The target is a YlbF family regulator from Lachnospiraceae, possibly a single domain of the full protein, and the starting design is a 66-residue minibinder.

Target: MDPVALQTEELISAIRSSRDYLRYKKCEEQLRQNPELKKKVDEYRVRNFQLQQTDRDLFDESDEVLREFGSVLKNPLAAEYLDAESSVCRMVQRVVNYINKSVAVDIPEMEKPGH

Starting design: SSRRERALAELAQELKALSKEIRELRARARESGSSGERFIIMAQLFMVRGERFIVVQQYLNALAQS

Here is the predicted structure of the unmutated complex.
């Protein structure tokens, strides 16, 4: 196994043994045992993803999501699951950002159309 | 509370900044003259969209608690 692949596997192992990841997997299992709540959480996650795709005012969209899914977001199991998910995503995001910053491929300066 | 209001204001400001960055990256991708450059810009766009997704989740959670 080449050195990059070896170190990558060690990084994955560290992530999978982290507090945030273990909390996420515990929440995921608990949510799976409550299929009605899981369905509502999944509907929220789809709507939230769609929110990212719109050109509409993000804050107006957020108010609509809160009106529709406020009870799901206040549910303790759903809230813990979503917080754990966010924590894992942030951890992974930080790792990727650090890699990109440390070994960045330069983007050539681009001229605007009309040159 | 003023702490909660400050946290919401900071999240809202972060969302505005990330949305601006996404718009700028999309414009650069449209103007790119090479597939290599476009690929790099699209990778950056994927990362910034992921970051905004996380911040939107935090914002909705904060609103739900207020």
């Amino acid at each position: 196994m080449d050195p990059v692949a070896l170190q990558t596997e060690e990084l994955i192992s560290a992530i999978r043994s982290s507090r945030d990841y273990l909390r996420y997997k515990k929440c995921e299992e608990q949510l799976r045992q409550n299929p009605e709540l899981k369905k509502k959480v999944d509907e929220y996650r789809v709507r939230n993803f769609q929110l990212q795709q719109t050109d509409r005012d993000l804050f107006d969209e957020s108010d609509e999501v809160l009106r529709e899914f406020g009870s799901v977001l206040k549910n303790p199991l759903a809230a813990e699951y979503l917080d754990a998910e966010s924590s894992v995503c942030r951890m992974v995001q930080r790792v990727v950002n650090y890699i990109n910053k440390s070994v960045a491929v330069d983007i050539p300066e681009m001229e605007k159309p009309g040159h | 509370s003023s702490r909660r209001e400050r946290a919401l204001a900071e999240l809202a400001q972060e969302l505005k900044a990330l949305s601006k960055e996404i718009r700028e990256l999309r414009a650069r991708a449209r103007e790119s003259g090479s597939s290599g450059e476009r690929f790099i810009i699209m990778a950056q766009l994927f990362m910034v969209r992921g970051e905004r997704f996380i911040v939107v989740q935090q914002y909705l959670n904060a609103l739900a608690q207020s």

The binder's second helix supplies most of the interface. Its Ile54 lies against target Cys89 and Arg90, its Phe53 against target Gln52, and its Leu60 among target Tyr44, Ser62 and Val65. From the first helix, Ala12, Leu15 and Lys16 gather around target Phe59. All structures and effects here come from a prediction model, with no binding measured. Each variant is compared with the parent sequence, the best design up to that point.

## Positions 12, 37, 52 and 54

Mutating alanine 12 to glutamate, glutamate 37 to arginine, arginine 52 to glutamate and isoleucine 54 to leucine is predicted to be deleterious. The variant cannot be placed reliably. Glu12 would bring a charge against target Phe59, and Glu52 cannot donate arginine's hydrogen bond to the target Gln52 backbone, but neither effect is isolated.

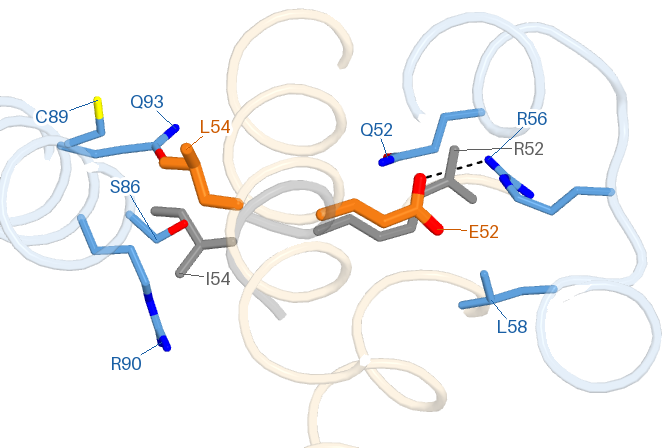
Isoleucine 54 to leucine and arginine 52 to glutamate near target Gln52, Cys89 and Arg90, with old side chains gray, new ones orange and target residues blue. The close-ups each come from a single predicted structure, whose polar contacts are dashed; the text goes by what most predictions agree on, which may be fewer bonds.

## Positions 21, 37, 44 and 54

Predicted affinity increases with glutamate 21 to arginine, glutamate 37 to serine, glutamine 44 to arginine and isoleucine 54 to valine. The smaller Val54 keeps target Cys89 and Arg90 and adds Ser86. Ser37 gives up target Pro108 and Met110, and neither new arginine makes a lasting contact. Elsewhere, binder Glu14 gains a salt bridge to target Arg90, while binder Gly50 and Glu51 hydrogen-bond to target Gln93 and Asn97, respectively. The helices may seat better as a whole. All four mutations are carried forward.

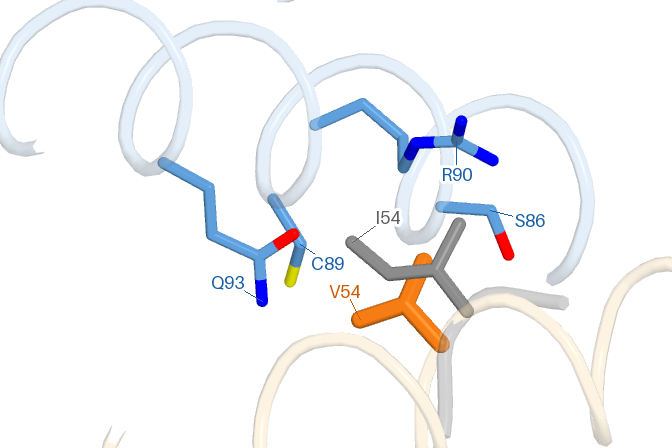
Isoleucine 54 to valine beside target Ser86, Cys89 and Arg90.

## Position 26

Arginine 26 to glutamine is predicted to be neutral. It removes a salt bridge from the first helix to target Asp55, so that loop contact appears to contribute little. The parent sequence stays.

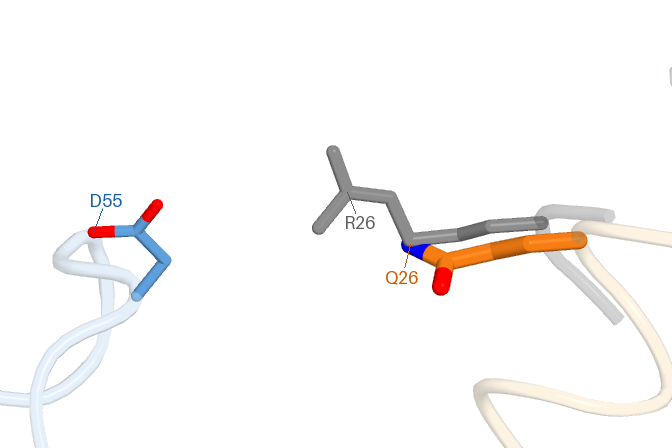
Arginine 26 to glutamine near target Asp55.

## Positions 16, 44, 47 and 54

The combination of lysine 16 to tyrosine, arginine 44 to leucine, methionine 47 to leucine and valine 54 to asparagine is disfavored by the calculation. No dependable arrangement emerges. Asn54 would put a polar amide where valine meets target Cys89, a plausible cost, although the binder's contacts with target Phe59 and Val96 are altered too.

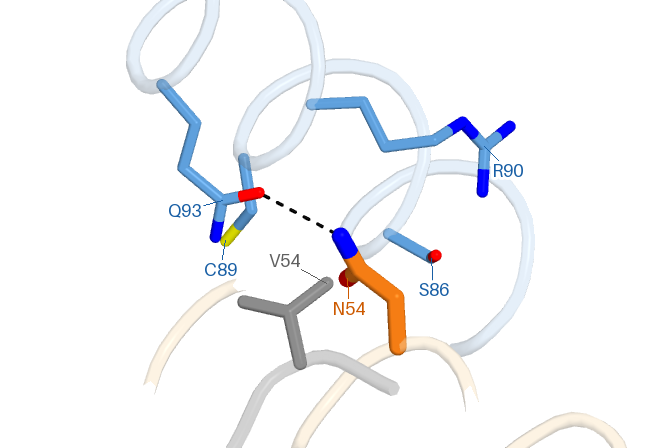
Valine 54 to asparagine by target Ser86, Cys89 and Arg90.

## Positions 12, 52, 53 and 60

Together, alanine 12 to methionine, arginine 52 to asparagine, phenylalanine 53 to leucine and leucine 60 to alanine are expected to reduce affinity sharply. The binder's position becomes uncertain. Ala60 probably leaves a gap among target Tyr44, Ser62 and Val65, but all four positions touched the target and any could contribute.

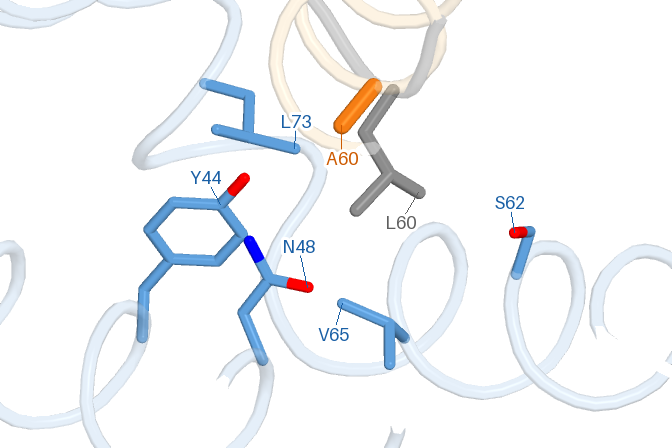
Leucine 60 to alanine, overlaid on the earlier design's pose, with target Tyr44, Ser62 and Val65.

## Positions 14, 51, 53 and 64

A variant with glutamate 14 to leucine, glutamate 51 to glutamine, phenylalanine 53 to valine and alanine 64 to proline is predicted to bind far worse. It finds no convincing placement. Leu14 cannot pair with target Arg90, and proline may distort the helix end facing target Leu73; their separate costs are unknown.

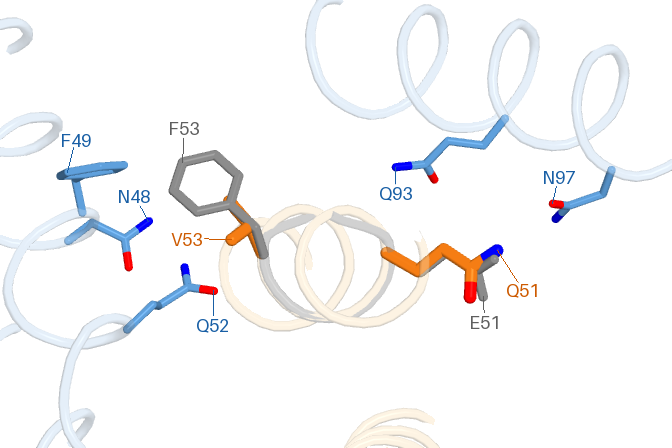
Glutamate 51 to glutamine and phenylalanine 53 to valine, overlaid on the earlier design's pose, near target Phe49, Gln52 and Asn97.

## Position 64

Alanine 64 to tyrosine is strongly disfavored by the calculation. Alanine's methyl group rests against target Leu73, and this mutation alone leaves the docking unresolved. There is probably too little room for an aromatic ring.

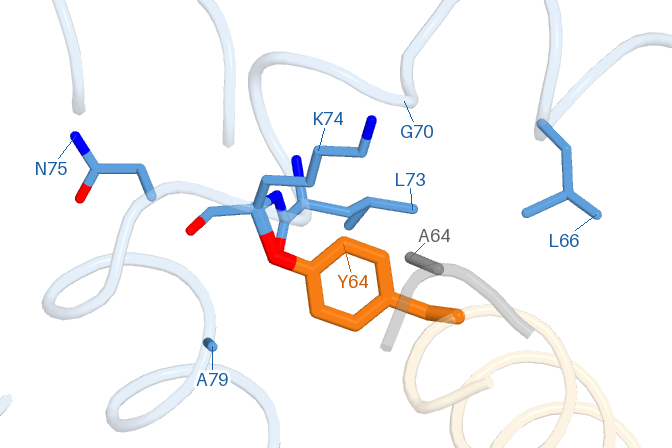
Alanine 64 to tyrosine near target Leu66, Leu73 and Lys74.

## Position 53

Phenylalanine 53 to glutamate is expected to enhance affinity. Glu53 keeps contact with target Phe49 and Gln52 and adds Asn48, which replaces Gln52 as its partner in a backbone hydrogen bond. Binder Arg49 and Arg52 both gain hydrogen bonds to the target Gln52 backbone, though some hydrophobic contacts elsewhere are lost. A flexible polar side chain may suit this amide-rich patch better than a ring. Glu53 joins the parent sequence.

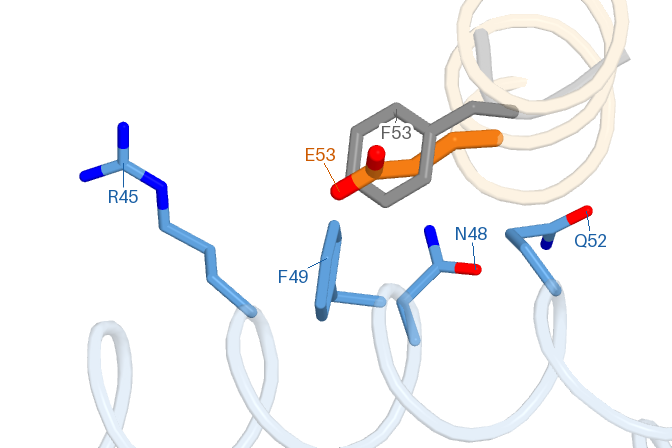
Phenylalanine 53 to glutamate among target Asn48, Phe49 and Gln52.

## Positions 11, 26, 40 and 53

Predicted affinity decreases steeply with leucine 11 to histidine, arginine 26 to leucine, isoleucine 40 to valine and glutamate 53 to threonine. The complex is too uncertain to read contacts from. Threonine is shorter than glutamate and less suited to a helix, and His11 might disturb the binder's own packing, but both explanations are tentative.

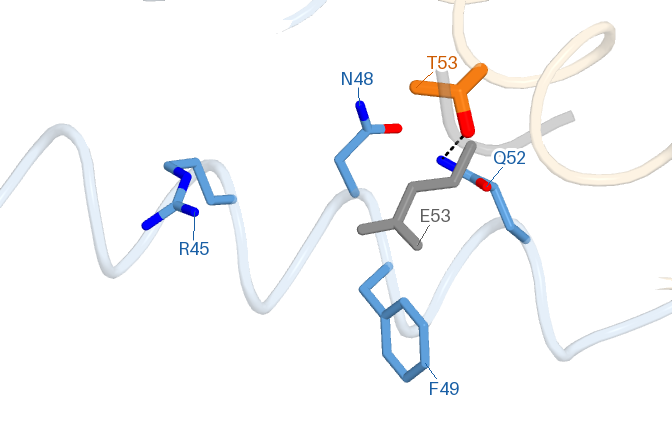
Glutamate 53 to threonine beside target Asn48, Phe49 and Gln52.

## Position 14

On its own, glutamate 14 to arginine is predicted to be highly deleterious. The salt bridge to target Arg90 would become a meeting of like charges, and the binder loses its defined placement. This argues for an acidic side chain here.

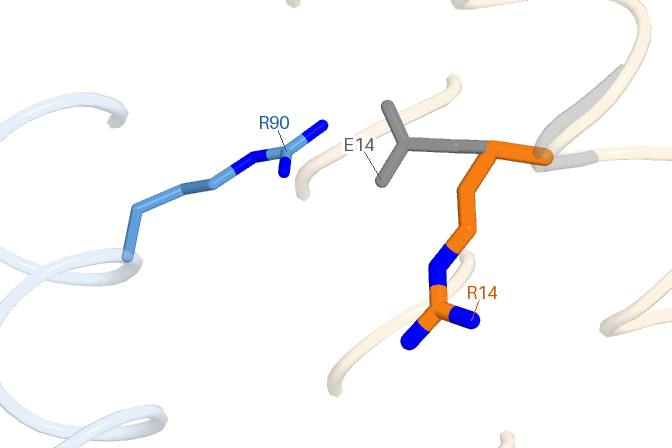
Glutamate 14 to arginine, overlaid on the earlier design's pose, with target Arg90.

## Positions 26 and 29

With arginine 26 to glutamine and alanine 29 to leucine, the binder is predicted to bind much worse. No reliable complex results. Gln26 was tolerated in an earlier parent sequence, so suspicion falls on Leu29. Ala29 has no persistent target contact, however, so the interface does not explain the loss.

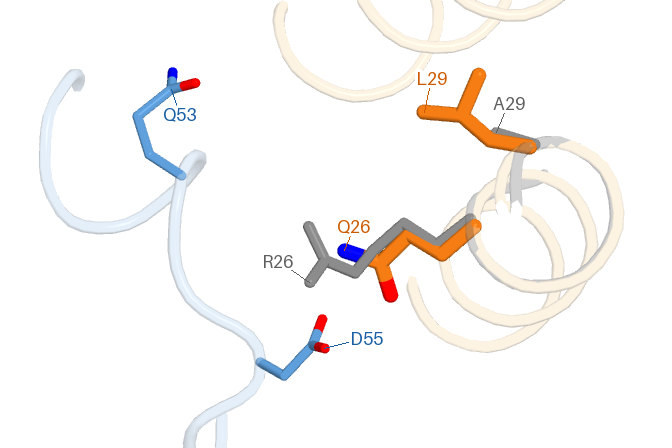
Arginine 26 to glutamine and alanine 29 to leucine, overlaid on the earlier design's pose, near target Gln53 and Asp55.

## Position 61

Asparagine 61 to leucine is favored by the calculation. Asparagine only grazed the target, whereas leucine settles against target Ala79, Leu82 and Asp83, presumably covering nonpolar surface that an amide suits poorly. Binder Gln57 also regains a hydrogen bond to target Tyr44, while binder Gln65 loses one to the target Leu73 backbone. Leu61 is kept.

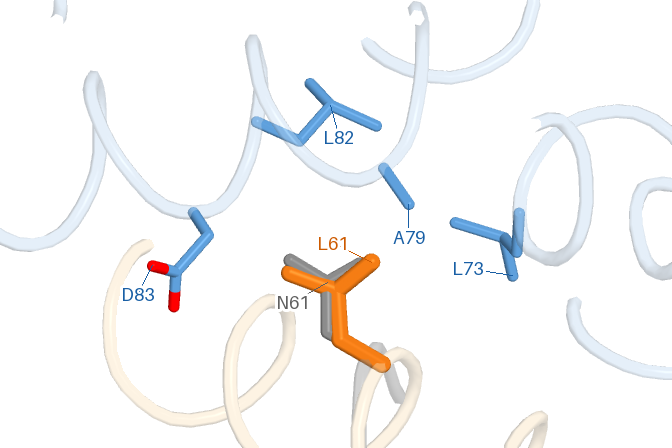
Asparagine 61 to leucine against target Ala79, Leu82 and Asp83.

## Position 26

In this parent sequence, arginine 26 to glutamine leaves predicted affinity essentially unchanged. A hydrogen bond to target Asp55 replaces the salt bridge, and the mutation is not adopted.

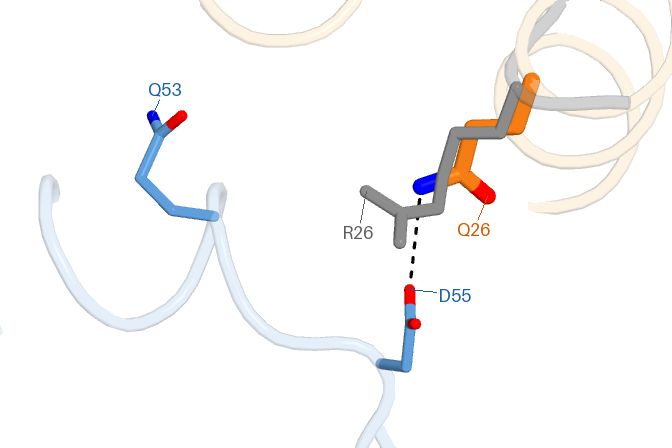
Arginine 26 to glutamine near target Gln53 and Asp55.

## Position 28

Arginine 28 to valine is predicted to bind about as well as the parent sequence. Valine makes fuller contact with target Met110, but this peripheral spot seems to offer little. Arg28 remains.

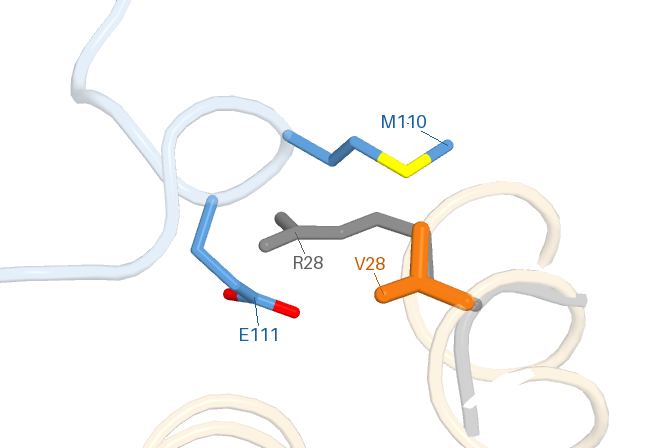
Arginine 28 to valine near target Met110 and Glu111.

## Positions 49 and 60

Pairing arginine 49 to lysine with leucine 60 to alanine is expected to reduce affinity greatly. Lys49 loses arginine's hydrogen bonds to target Gln53 and the Gln52 backbone. Ala60 loses target Ser62 and Val65 and only brushes Tyr44 and Leu66. A polar anchor and a hydrophobic one weaken together, so the cost cannot be divided between them.

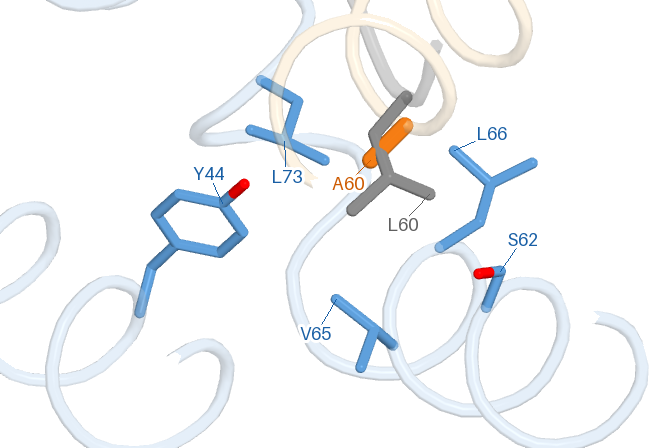
Leucine 60 to alanine among target Tyr44, Ser62, Val65 and Leu66.

## Positions 56 and 58

Valine 56 to phenylalanine with glutamine 58 to glutamate is predicted to be beneficial. Valine touched target Asn48; the larger ring reaches target Leu51, Leu58 and Ser62, while binder Leu15 loses contact with that same Leu58. Glu58 stays against target Ser86 and turns a hydrogen bond with target Arg90 into a salt bridge. Either hydrophobic burial or charge pairing could explain the gain, and both mutations are retained.

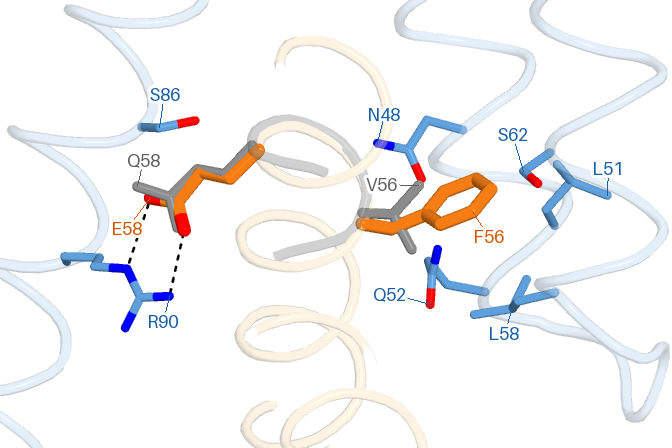
Valine 56 to phenylalanine and glutamine 58 to glutamate, with target Leu51, Leu58, Ser62 and Arg90.

## Position 51

The calculation is indifferent to glutamate 51 to tyrosine. The ring still lies against target Gln93, but the hydrogen bond to target Asn97 disappears, as does the one from binder Gly50 to Gln93. These bonds seem dispensable or compensated. The parent sequence keeps Glu51.

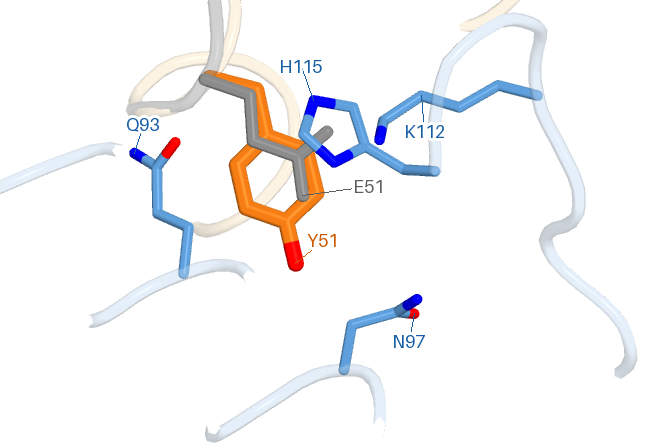
Glutamate 51 to tyrosine near target Gln93 and Asn97.

## Position 13

Glutamine 13 to aspartate is predicted to be neutral, consistent with neither side chain engaging the target. It is not carried forward.

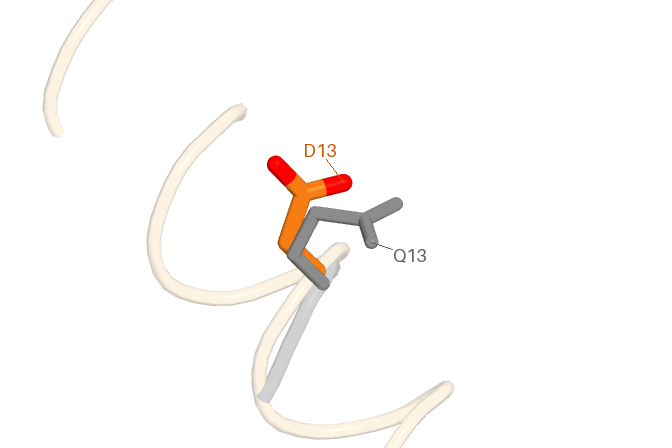
Glutamine 13 to aspartate, with no target residue close enough to show.

## Position 26

Arginine 26 to glutamine again has little effect on predicted affinity. Glutamine hydrogen-bonds to target Asp55, apparently serving as well as the salt bridge, and Arg26 stays.

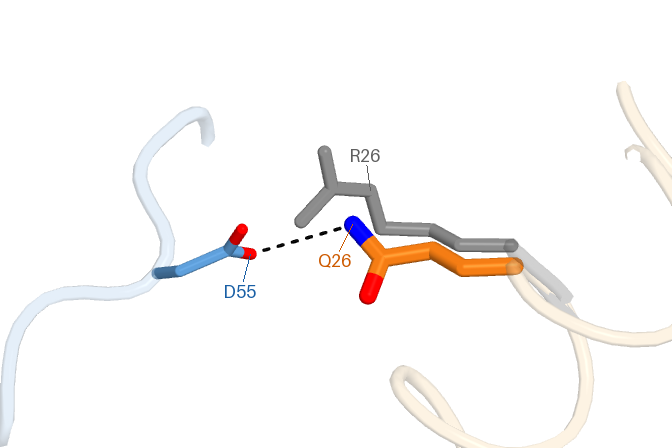
Arginine 26 to glutamine beside target Asp55.

## The resulting design

The best design is the variant that introduced Phe56 and Glu58, and it also carries Arg21, Ser37, Arg44, Glu53, Val54 and Leu61. It is predicted to bind far better than the start, with a confidently modelled interface.

Final design: SSRRERALAELAQELKALSKRIRELRARARESGSSGSRFIIMARLFMVRGEREVVFQEYLLALAQS

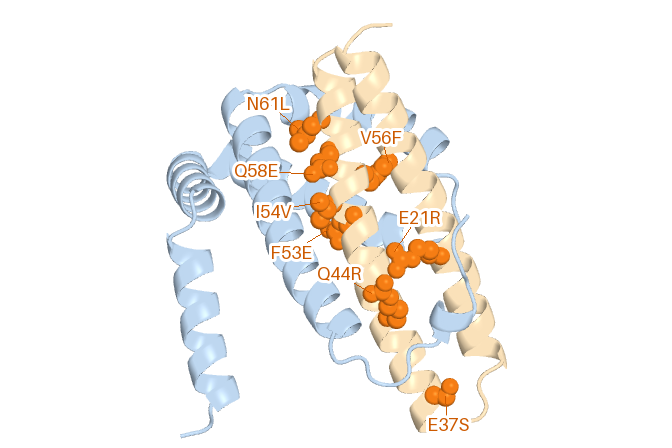
The final complex, with the target pale blue, the binder pale orange and side chains that differ from the start as orange spheres.

## What the target wants

The predictions favor a second helix with hydrophobic side chains sized to their sites. Leu61 against target Ala79 and Leu82, and a small Ala64 against target Leu73, are supported by single mutations. Binder Val54 by target Cys89, Phe56 by target Leu51 and Leu58, and Leu60 by target Tyr44 and Val65 are supported by combined ones.

They also favor complementary polar groups: binder Glu14 and probably Glu58 facing target Arg90, and binder Glu53 rather than phenylalanine beside target Asn48 and Gln52. Binder Arg49 and Arg52 hold the target Gln52 backbone, and binder Gln57 bonds to target Tyr44, Glu85 and Ser86, though none is tested alone. Binder positions 13, 26, 28 and 51 tolerate the single substitutions tried. The predictions argue against a positive charge at 14 and a bulky ring at 64 and, less directly, against shrinking Leu60, replacing Arg49 or enlarging Ala29.